Side-chain replacements in a nanobody directed at a DUF6504 protein

The target was a DUF6504 domain-containing protein from unclassified Austwickia.

Target sequence: MRCMNEPIAVVLDEDVPVAFTWRGRSYVVREVLDHWRERRAWWRTALEAGDLVAEDLEERVWRVAASPGRALATGVYDLGRSRAWRLVRIAD

Starting nanobody, numbered sequentially along the chain: QVQLQESGGGLVQAGGSLRLSCAASGSVPSNNHMTWYRQAPGKQREWVATMTKSGSLNYASSVEGRFTLSRDNAKNTVYLQMNSLKPEDTAVYYCNLLQDKEMYWGQGTQVTVSS

In silico complex, binder last:
């Protein structure tokens, strides 16, 4: 998995990703493979200083199989949400 | 096979309003997501708004509060009401239908907002 940190727009249907846009390209979610929460290691210092609330320290991650509308191949993408959606990882 | 036709684009002054229509024809299923995208010259395509199959409305932050989706099921038509238009809303607007994990696209309609 290759690490990323890029903004994306995600379309949700009943809180499940069905599509996303990354670098101006639209991706169709073919399958949700996994869903979990990740904690951010840097949050302890910021939380103790009162800069963050508990919700800011958790990122929901969706691992999806997705393809562009014209792509021949389906890739695996980790879509993360804290306050905003980000592309977290891509399978090579 | 689904065919999509956008209409309602045109030239409008800043602060004005337009209503875009996306009419779907052919073998249109009732369980689909209808999405608007836009692309300005030299820019990446941008997601604007989606009406999901469950009826949920999703808007990009840049248009929330100004743009409103609605649907006329009898006509298989989704509308994008665009109010308080800004020059940065100038783009070709594309309708998209997501069905059975496939995306179908219209040809686009030009919206031009003059200052």
């Amino acid at each position: 998995m290759r690490c990323m940190n890029e903004p994306i727009a995600v379309v949700l249907d009943e809180d499940v990703p069905v599509a996303f846009t990354w670098r101006g390209r639209s991706y169709v979610v073919r399958e949700v493979l996994d869903h979990w929460r990740e904690r951010r290691a840097w949050w302890r210092t910021a939380l103790e200083a009162g800069d963050l609330v508990a919700e800011d320290l958790e990122e929901r991650v969706w691992r999806v199989a997705a393809s562009p509308g014209r792509a021949l191949a389906t890739g695996v993408y980790d879509l993360g949400r804290s306050r905003a959606w980000r592309l977290v990882r891509i399978a090579d | 096979q689904v065919q999509l036709q956008e209409s309602g684009g045109g030239l409008v002054q800043a602060g004005g309003s337009l209503r875009l229509s996306c009419a779907a024809s052919g073998s249109v299923p009732s369980n689909n997501h209808m999405t608007w995208y836009r692309q300005a010259p030299g820019k990446q395509r941008e997601w604007v708004a989606t009406m999901t199959k469950s009826g949920s409305l999703n808007y990009a932050s840049s248009v929330e509060g100004r743009f409103t989706l609605s649907r006329d099921n009898a006509k298989n038509t989704v509308y994008l009401q665009m109010n308080s238009l800004k020059p940065e809303d100038t783009a070709v607007y594309y309708c998209n239908l997501l069905q059975d994990k496939e995306m179908y696209w219209g040809q686009g309609t030009q919206v031009t907002v003059s200052s």

Nothing here rests on measurement; all structures and effects on binding were predicted.

The first step, T50I, is best thought of as a predicted downgrade to binding. In the parent sequence, T50 of the nanobody's CDR2 rested against V11 on a target strand, whereas the variant could not be placed reliably on the target. Isoleucine may have been too large for the site, or the threonine hydroxyl may have mattered. Threonine was kept.

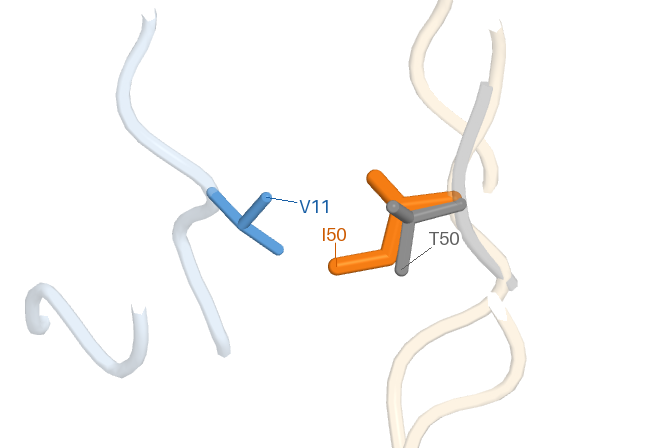
T50I beside target V11, with the old side chain in gray, the new one in orange and the target in blue. These views use one predicted model apiece and draw its polar contacts as dashes; some don't hold up in repeat predictions, and the text doesn't count them.

The sequence containing H33K was predicted to bind far more loosely and was discarded. H33, in CDR1, had lain against target D13 and V18, and no dependable complex emerged with lysine. Although a positive charge might seem suited to D13, a compact ring probably fitted this partly nonpolar surface better than a flexible, charged chain.

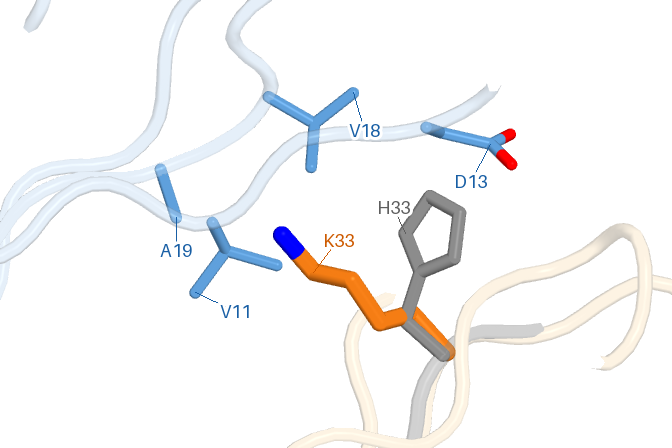
H33K with target V11, D13, V18 and A19.

In the T52S variant, the modelled association was stronger, and this became the parent sequence. Serine preserved the hydrogen bond and packing between this CDR2 position and target D13. Elsewhere, nanobody R45 gained a hydrogen bond to target S26 and nanobody L98 reached target V18, while nanobody W47 lost contact with target V11. Removing a methyl group may have let the domain settle differently.

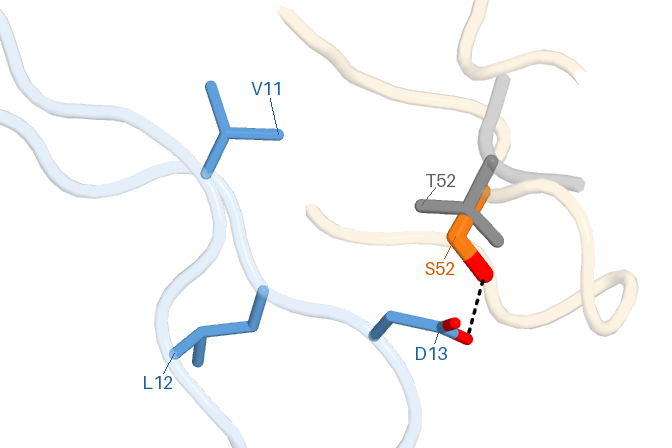
T52S with target V11, L12 and D13.

In terms of predicted binding, K53I was a setback relative to the parent sequence, and lysine stayed. Both side chains touched target D13 from CDR2, so the contacts alone did not explain the difference. A plausible cause was the loss of positive charge beside an acidic part of the target.

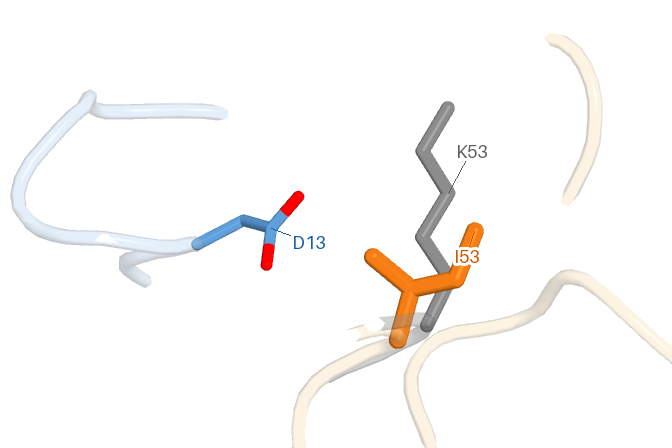
K53I beside target D13.

By the calculations, L98F appeared to compromise binding severely and was rejected. L98, in CDR3, had nestled against target V18 and V28, but with phenylalanine the binding mode became uncertain. Since both residues are hydrophobic, the size or rigidity of the ring was the likely difficulty.

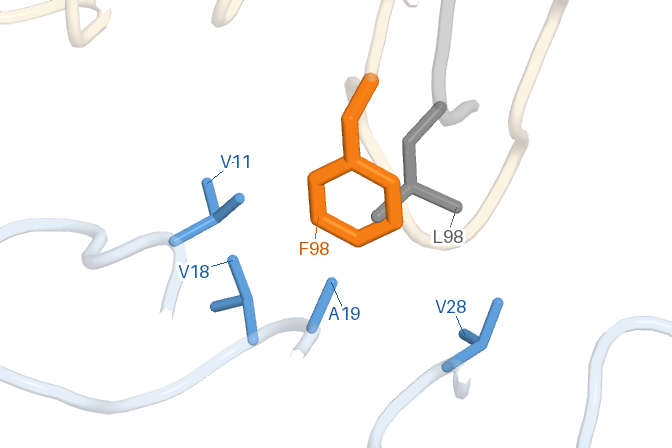
L98F with target V11, V18, A19 and V28.

S54D+L98K+M103Q amounted to a large downgrade in predicted binding and was not retained. In the parent sequence, S54 of CDR2 hydrogen-bonded to target D13 and touched E14, while nanobody L98 and M103 together covered target V18, S26 and V28. The variant had no convincing placement. An acid facing acids, and polar groups facing valines, could each have contributed.

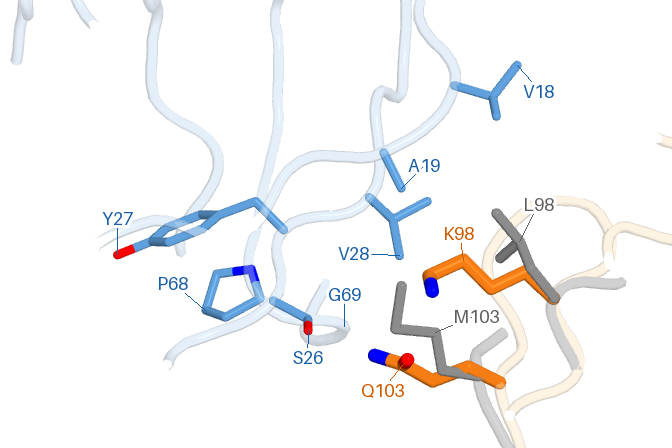
L98K+M103Q with target V18, A19, S26, Y27 and V28.

The sequence containing M34R+K53R+M103F was predicted to bind more tightly and became the parent sequence. Where M103 had touched target S26 and V28, F103 also reached A19 and Y27, consistent with a flat ring covering more of the strand surface. R53 kept its packing against target D13 and added a salt bridge to it, while CDR1 position 34 made no lasting contact before or after. Nanobody W105 came to rest on target S26, but nanobody S52 let go of target D13, and nanobody Q44 of target G24. The gain could not be assigned to any one replacement.

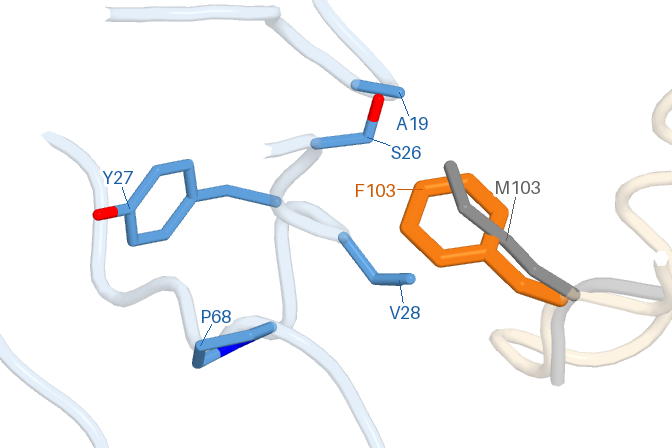
M103F with target A19, S26, Y27, V28 and P68.

In the H33K+S52G+F103N variant, the computed association was far weaker than in the parent sequence, which was kept. No reliable complex was obtained. The nanobody gave up both the histidine that met target D13 and V18 and the ring that spanned target A19 and S26 to V28, whereas its S52 had only grazed target L12. H33K had already been damaging alone and may have sufficed here.

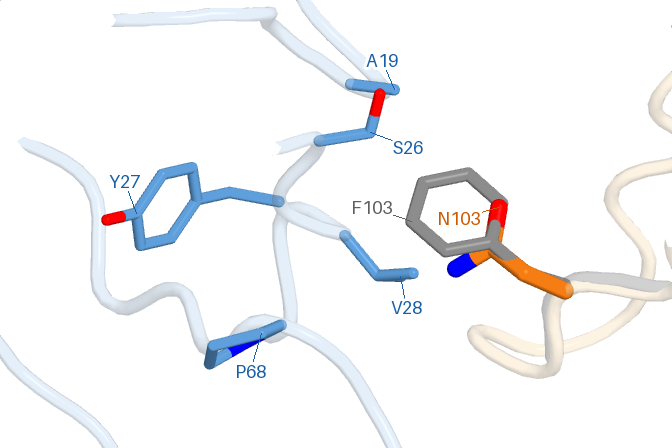
F103N near target A19, S26, Y27 and V28.

For modelled binding, S54R+L98V+F103G was a long step backward and was dropped. Nanobody S54 by then only brushed target D13, but L98 and F103 both leaned on target V28 and nearby residues. Shortening one and removing the side chain of the other presumably stripped away much of the hydrophobic contact, although the variant's position was too uncertain to show this.

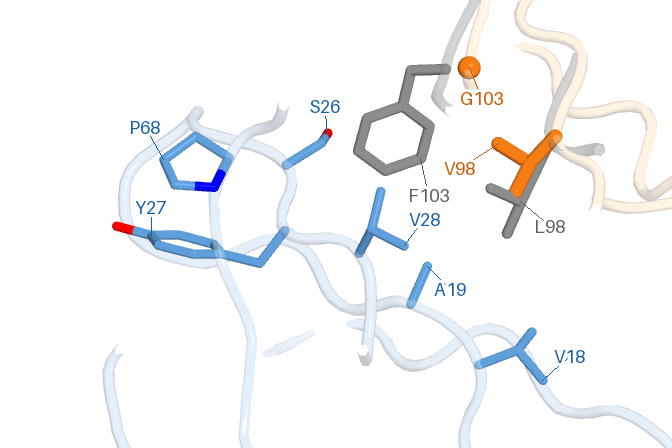
L98V+F103G with target V18, A19, S26, Y27 and V28.

According to the predictions, P29S+S56T+D100N appeared to boost binding, and all three replacements entered the parent sequence. These positions, in CDR1, CDR2 and CDR3 respectively, had no persistent contact with the target in either form. The only new contact was between nanobody H33 and target V11. An indirect effect on loop shape was possible, but the contacts did not reveal which replacement mattered.

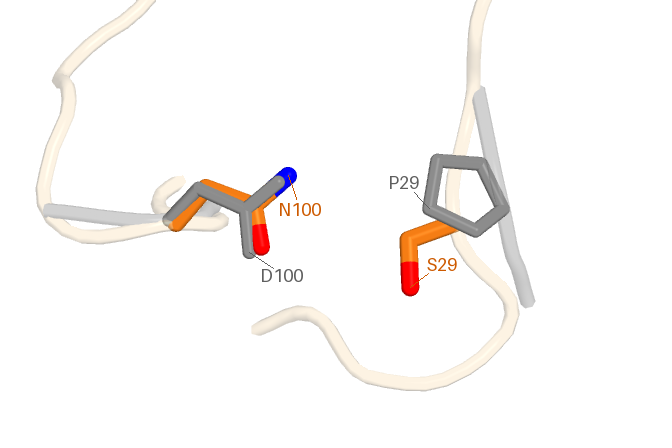
P29S+D100N, with no target residue near enough to be drawn.

K101E+E102Y+F103W could be regarded as a major predicted downgrade and was set aside. In the parent CDR3, K101 lay along target R30 and formed hydrogen bonds with it involving the backbone, while E102 made a salt bridge with target R70. The variant found no well-defined position. Tyrosine could not supply that salt bridge, glutamate reversed the charge at 101, and tryptophan may have been too bulky for the phenylalanine site.

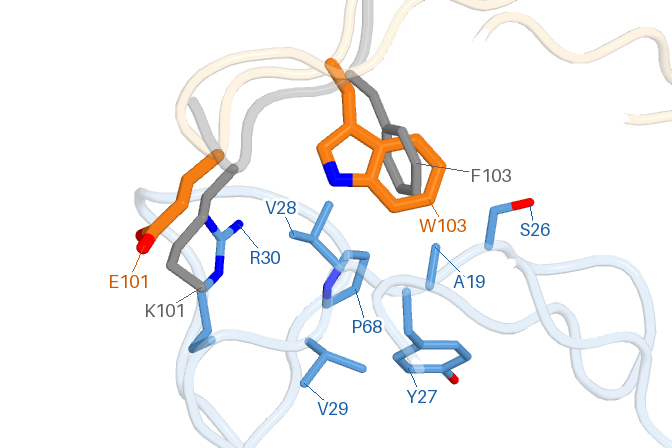
K101E+F103W with target A19 and S26 to R30.

The sequence containing H33K+L98V+K101N was expected to bind much more loosely and was not carried forward. Nanobody H33 had been touching target V11, D13 and V18, with L98 against target V18 and V28 and K101 against target R30. No trustworthy arrangement replaced these contacts. Because H33K was again present, the step said little about valine or asparagine individually.

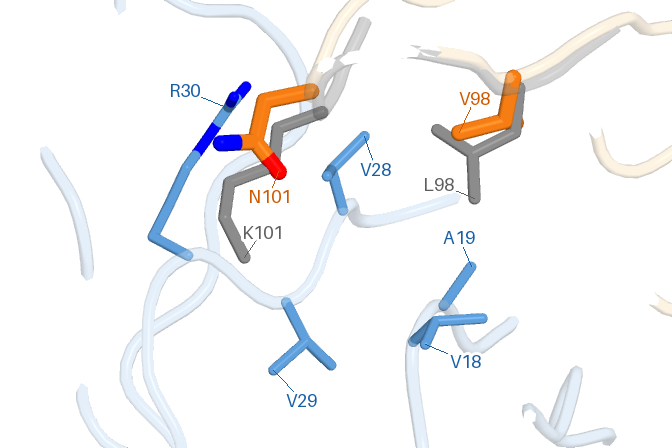
L98V+K101N with target V18, A19, V28, V29 and R30.

In the R53K+L57K+F103M variant, the predicted hold on the target was weaker, so the parent sequence stood. Nanobody R53 had formed salt bridges with target D13 and E14, whereas lysine reached only D13. Methionine at 103 kept target S26 and V28 but lost A19 and Y27, and nanobody K101 lost its hydrogen bond to the backbone of target R30. CDR2 position 57 had no stable contact either way, which suggested that the reversions at 53 and 103 were the likelier cause.

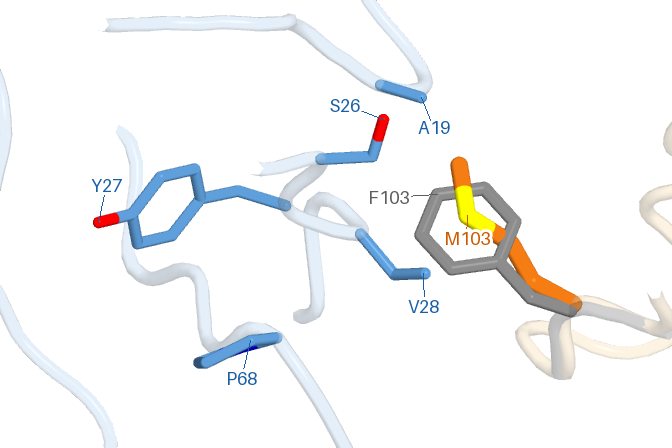
F103M with target A19, S26, Y27, V28 and P68.

In terms of computed binding, S52G+R53Q+E102R was a large loss and was rejected. The complex could not be modelled with confidence. Glutamine lacked the charge with which R53 had paired with target D13 and E14, and arginine at 102 would have faced target R70 with a like charge. Glycine might also have loosened CDR2, although S52 had scarcely met target L12.

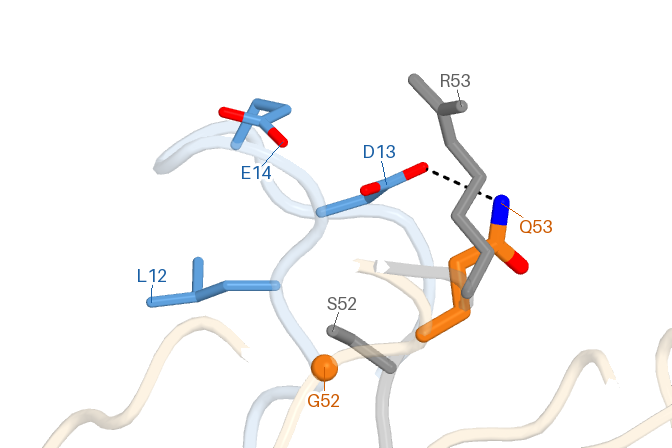
S52G+R53Q with target L12, D13 and E14.

In the modelling, R53G+L98N+E102M appeared to impair binding greatly, leaving the parent sequence in place. The replacements removed the charged partners of target D13, E14 and R70 and put a polar amide where leucine had met target V18 and V28. Any of these could have explained why the variant lacked a credible binding mode.

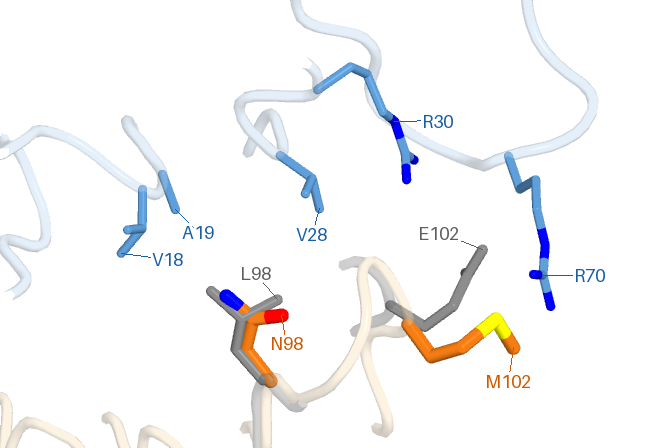
L98N+E102M with target V18, V28, R30 and R70.

F103L was a large downgrade to predicted binding, and phenylalanine was retained. Leucine still touched target S26 and V28 but no longer reached A19 or Y27. In the nanobody framework, R45 lost its hydrogen bond to target S26 and W105 its packing there, while Y37 gained a hydrogen bond and packing with target T21. This single replacement isolated position 103 and suggested that hydrophobicity alone could not substitute for the ring, whose breadth may also have helped seat the framework.

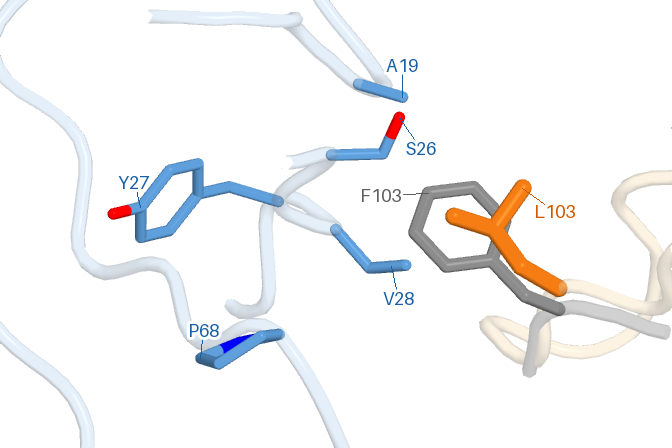
F103L with target A19, S26, Y27, V28 and P68.

The sequence containing S52D+R53M+F103W was computed to bind far more loosely and was discarded. Its placement on the target was unresolved. CDR2 lost the arginine that paired with target D13 and E14 and acquired an acid where serine had skimmed target L12, which probably made the loop repulsive to that patch. Any cost of enlarging the ring over target A19 and S26 to V28 could not be separated from this.

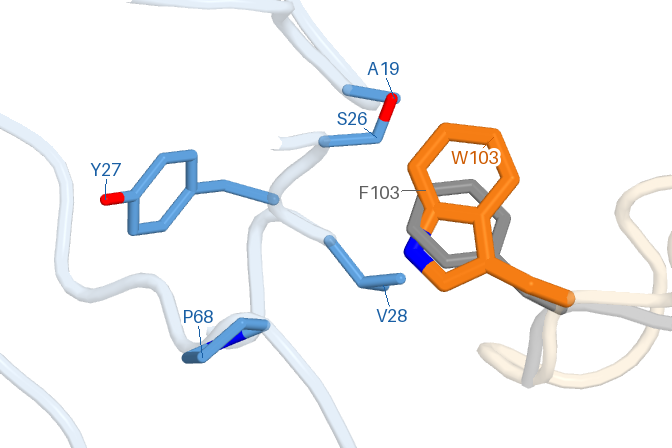
F103W with target A19, S26, Y27, V28 and P68.

In the R53L+K101F+F103M variant, the modelled association was much weaker than in the parent sequence, which was again kept. Earlier sequences with M103 had formed a defined complex, and this one did not. That pointed to a further cost from the hydrophobic replacements at 53 or 101, where the parent residues had made salt bridges to target D13 and E14 and hydrogen bonds to target R30, respectively.

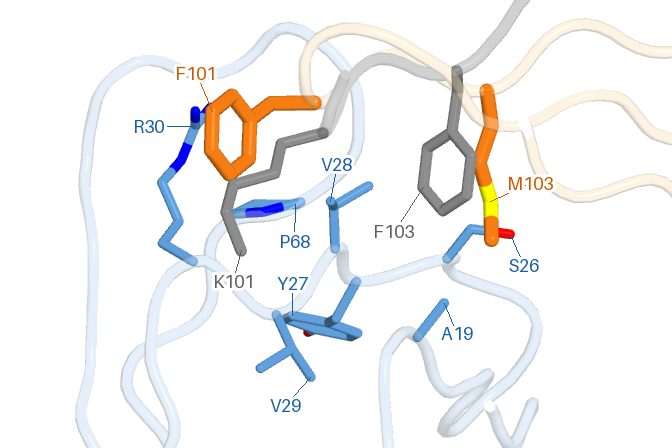
K101F+F103M with target A19 and S26 to R30.

As to predicted binding, T35Q+K101R+F103W was a marked step backward and was not adopted. T35, in CDR1, had made only glancing contact with target V11, and arginine preserved the charge of the lysine beside target R30, yet no reliable complex resulted. All three side chains grew, so crowding was a reasonable inference, perhaps where F103 had fitted against the target strands.

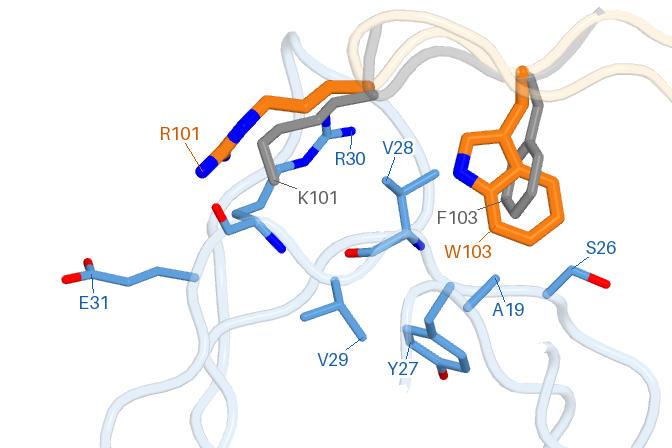
K101R+F103W with target A19 and S26 to E31.

The best design was the parent sequence established at the tenth step. It carried P29S+M34R+T52S+K53R+S56T+D100N+M103F, had a confidently modelled interface, and was predicted to bind far better than the starting nanobody.

Final sequence: QVQLQESGGGLVQAGGSLRLSCAASGSVSSNNHRTWYRQAPGKQREWVATMSRSGTLNYASSVEGRFTLSRDNAKNTVYLQMNSLKPEDTAVYYCNLLQNKEFYWGQGTQVTVSS

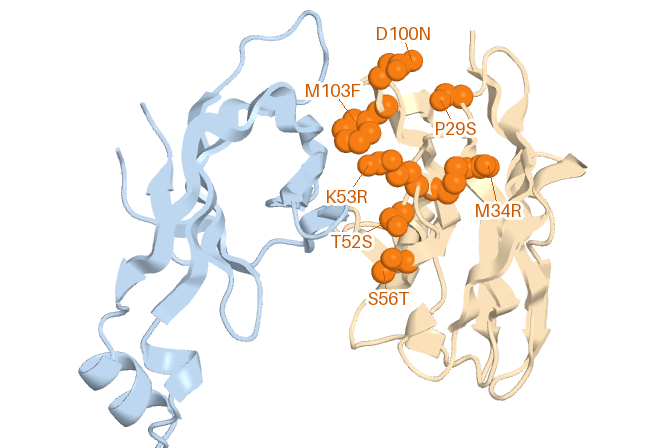
The final complex, with the target in pale blue, the nanobody in pale orange and side chains that differ from the start as orange spheres.

Taken together, the predictions favored closely fitted hydrophobic side chains over the target strands, with phenylalanine at nanobody position 103 against target A19 and S26 to V28, and leucine at 98 against target V18 and V28. The two were not interchangeable, since L98F and F103L were each strongly disfavored alone. Near target V11, histidine was preferred to lysine at nanobody position 33, and threonine to isoleucine at 50, while serine was preferred to threonine at 52. Framework residues Q44, R45, W47 and W105 completed the modelled interface but were never varied.

Around this center, the predictions favored complementary polar groups on the nanobody: arginine at 53 for target D13 and E14, glutamate at 102 for target R70, and lysine at 101 hydrogen-bonded to target R30. This evidence came mostly from combined replacements and was less certain, as was the case against tryptophan at 103. On the same computed basis, the changes to avoid were loss of positive charge at 53, acids at 52 or 54, removal of the acid at 102, and smaller, polar or bulkier side chains at 98 and 103.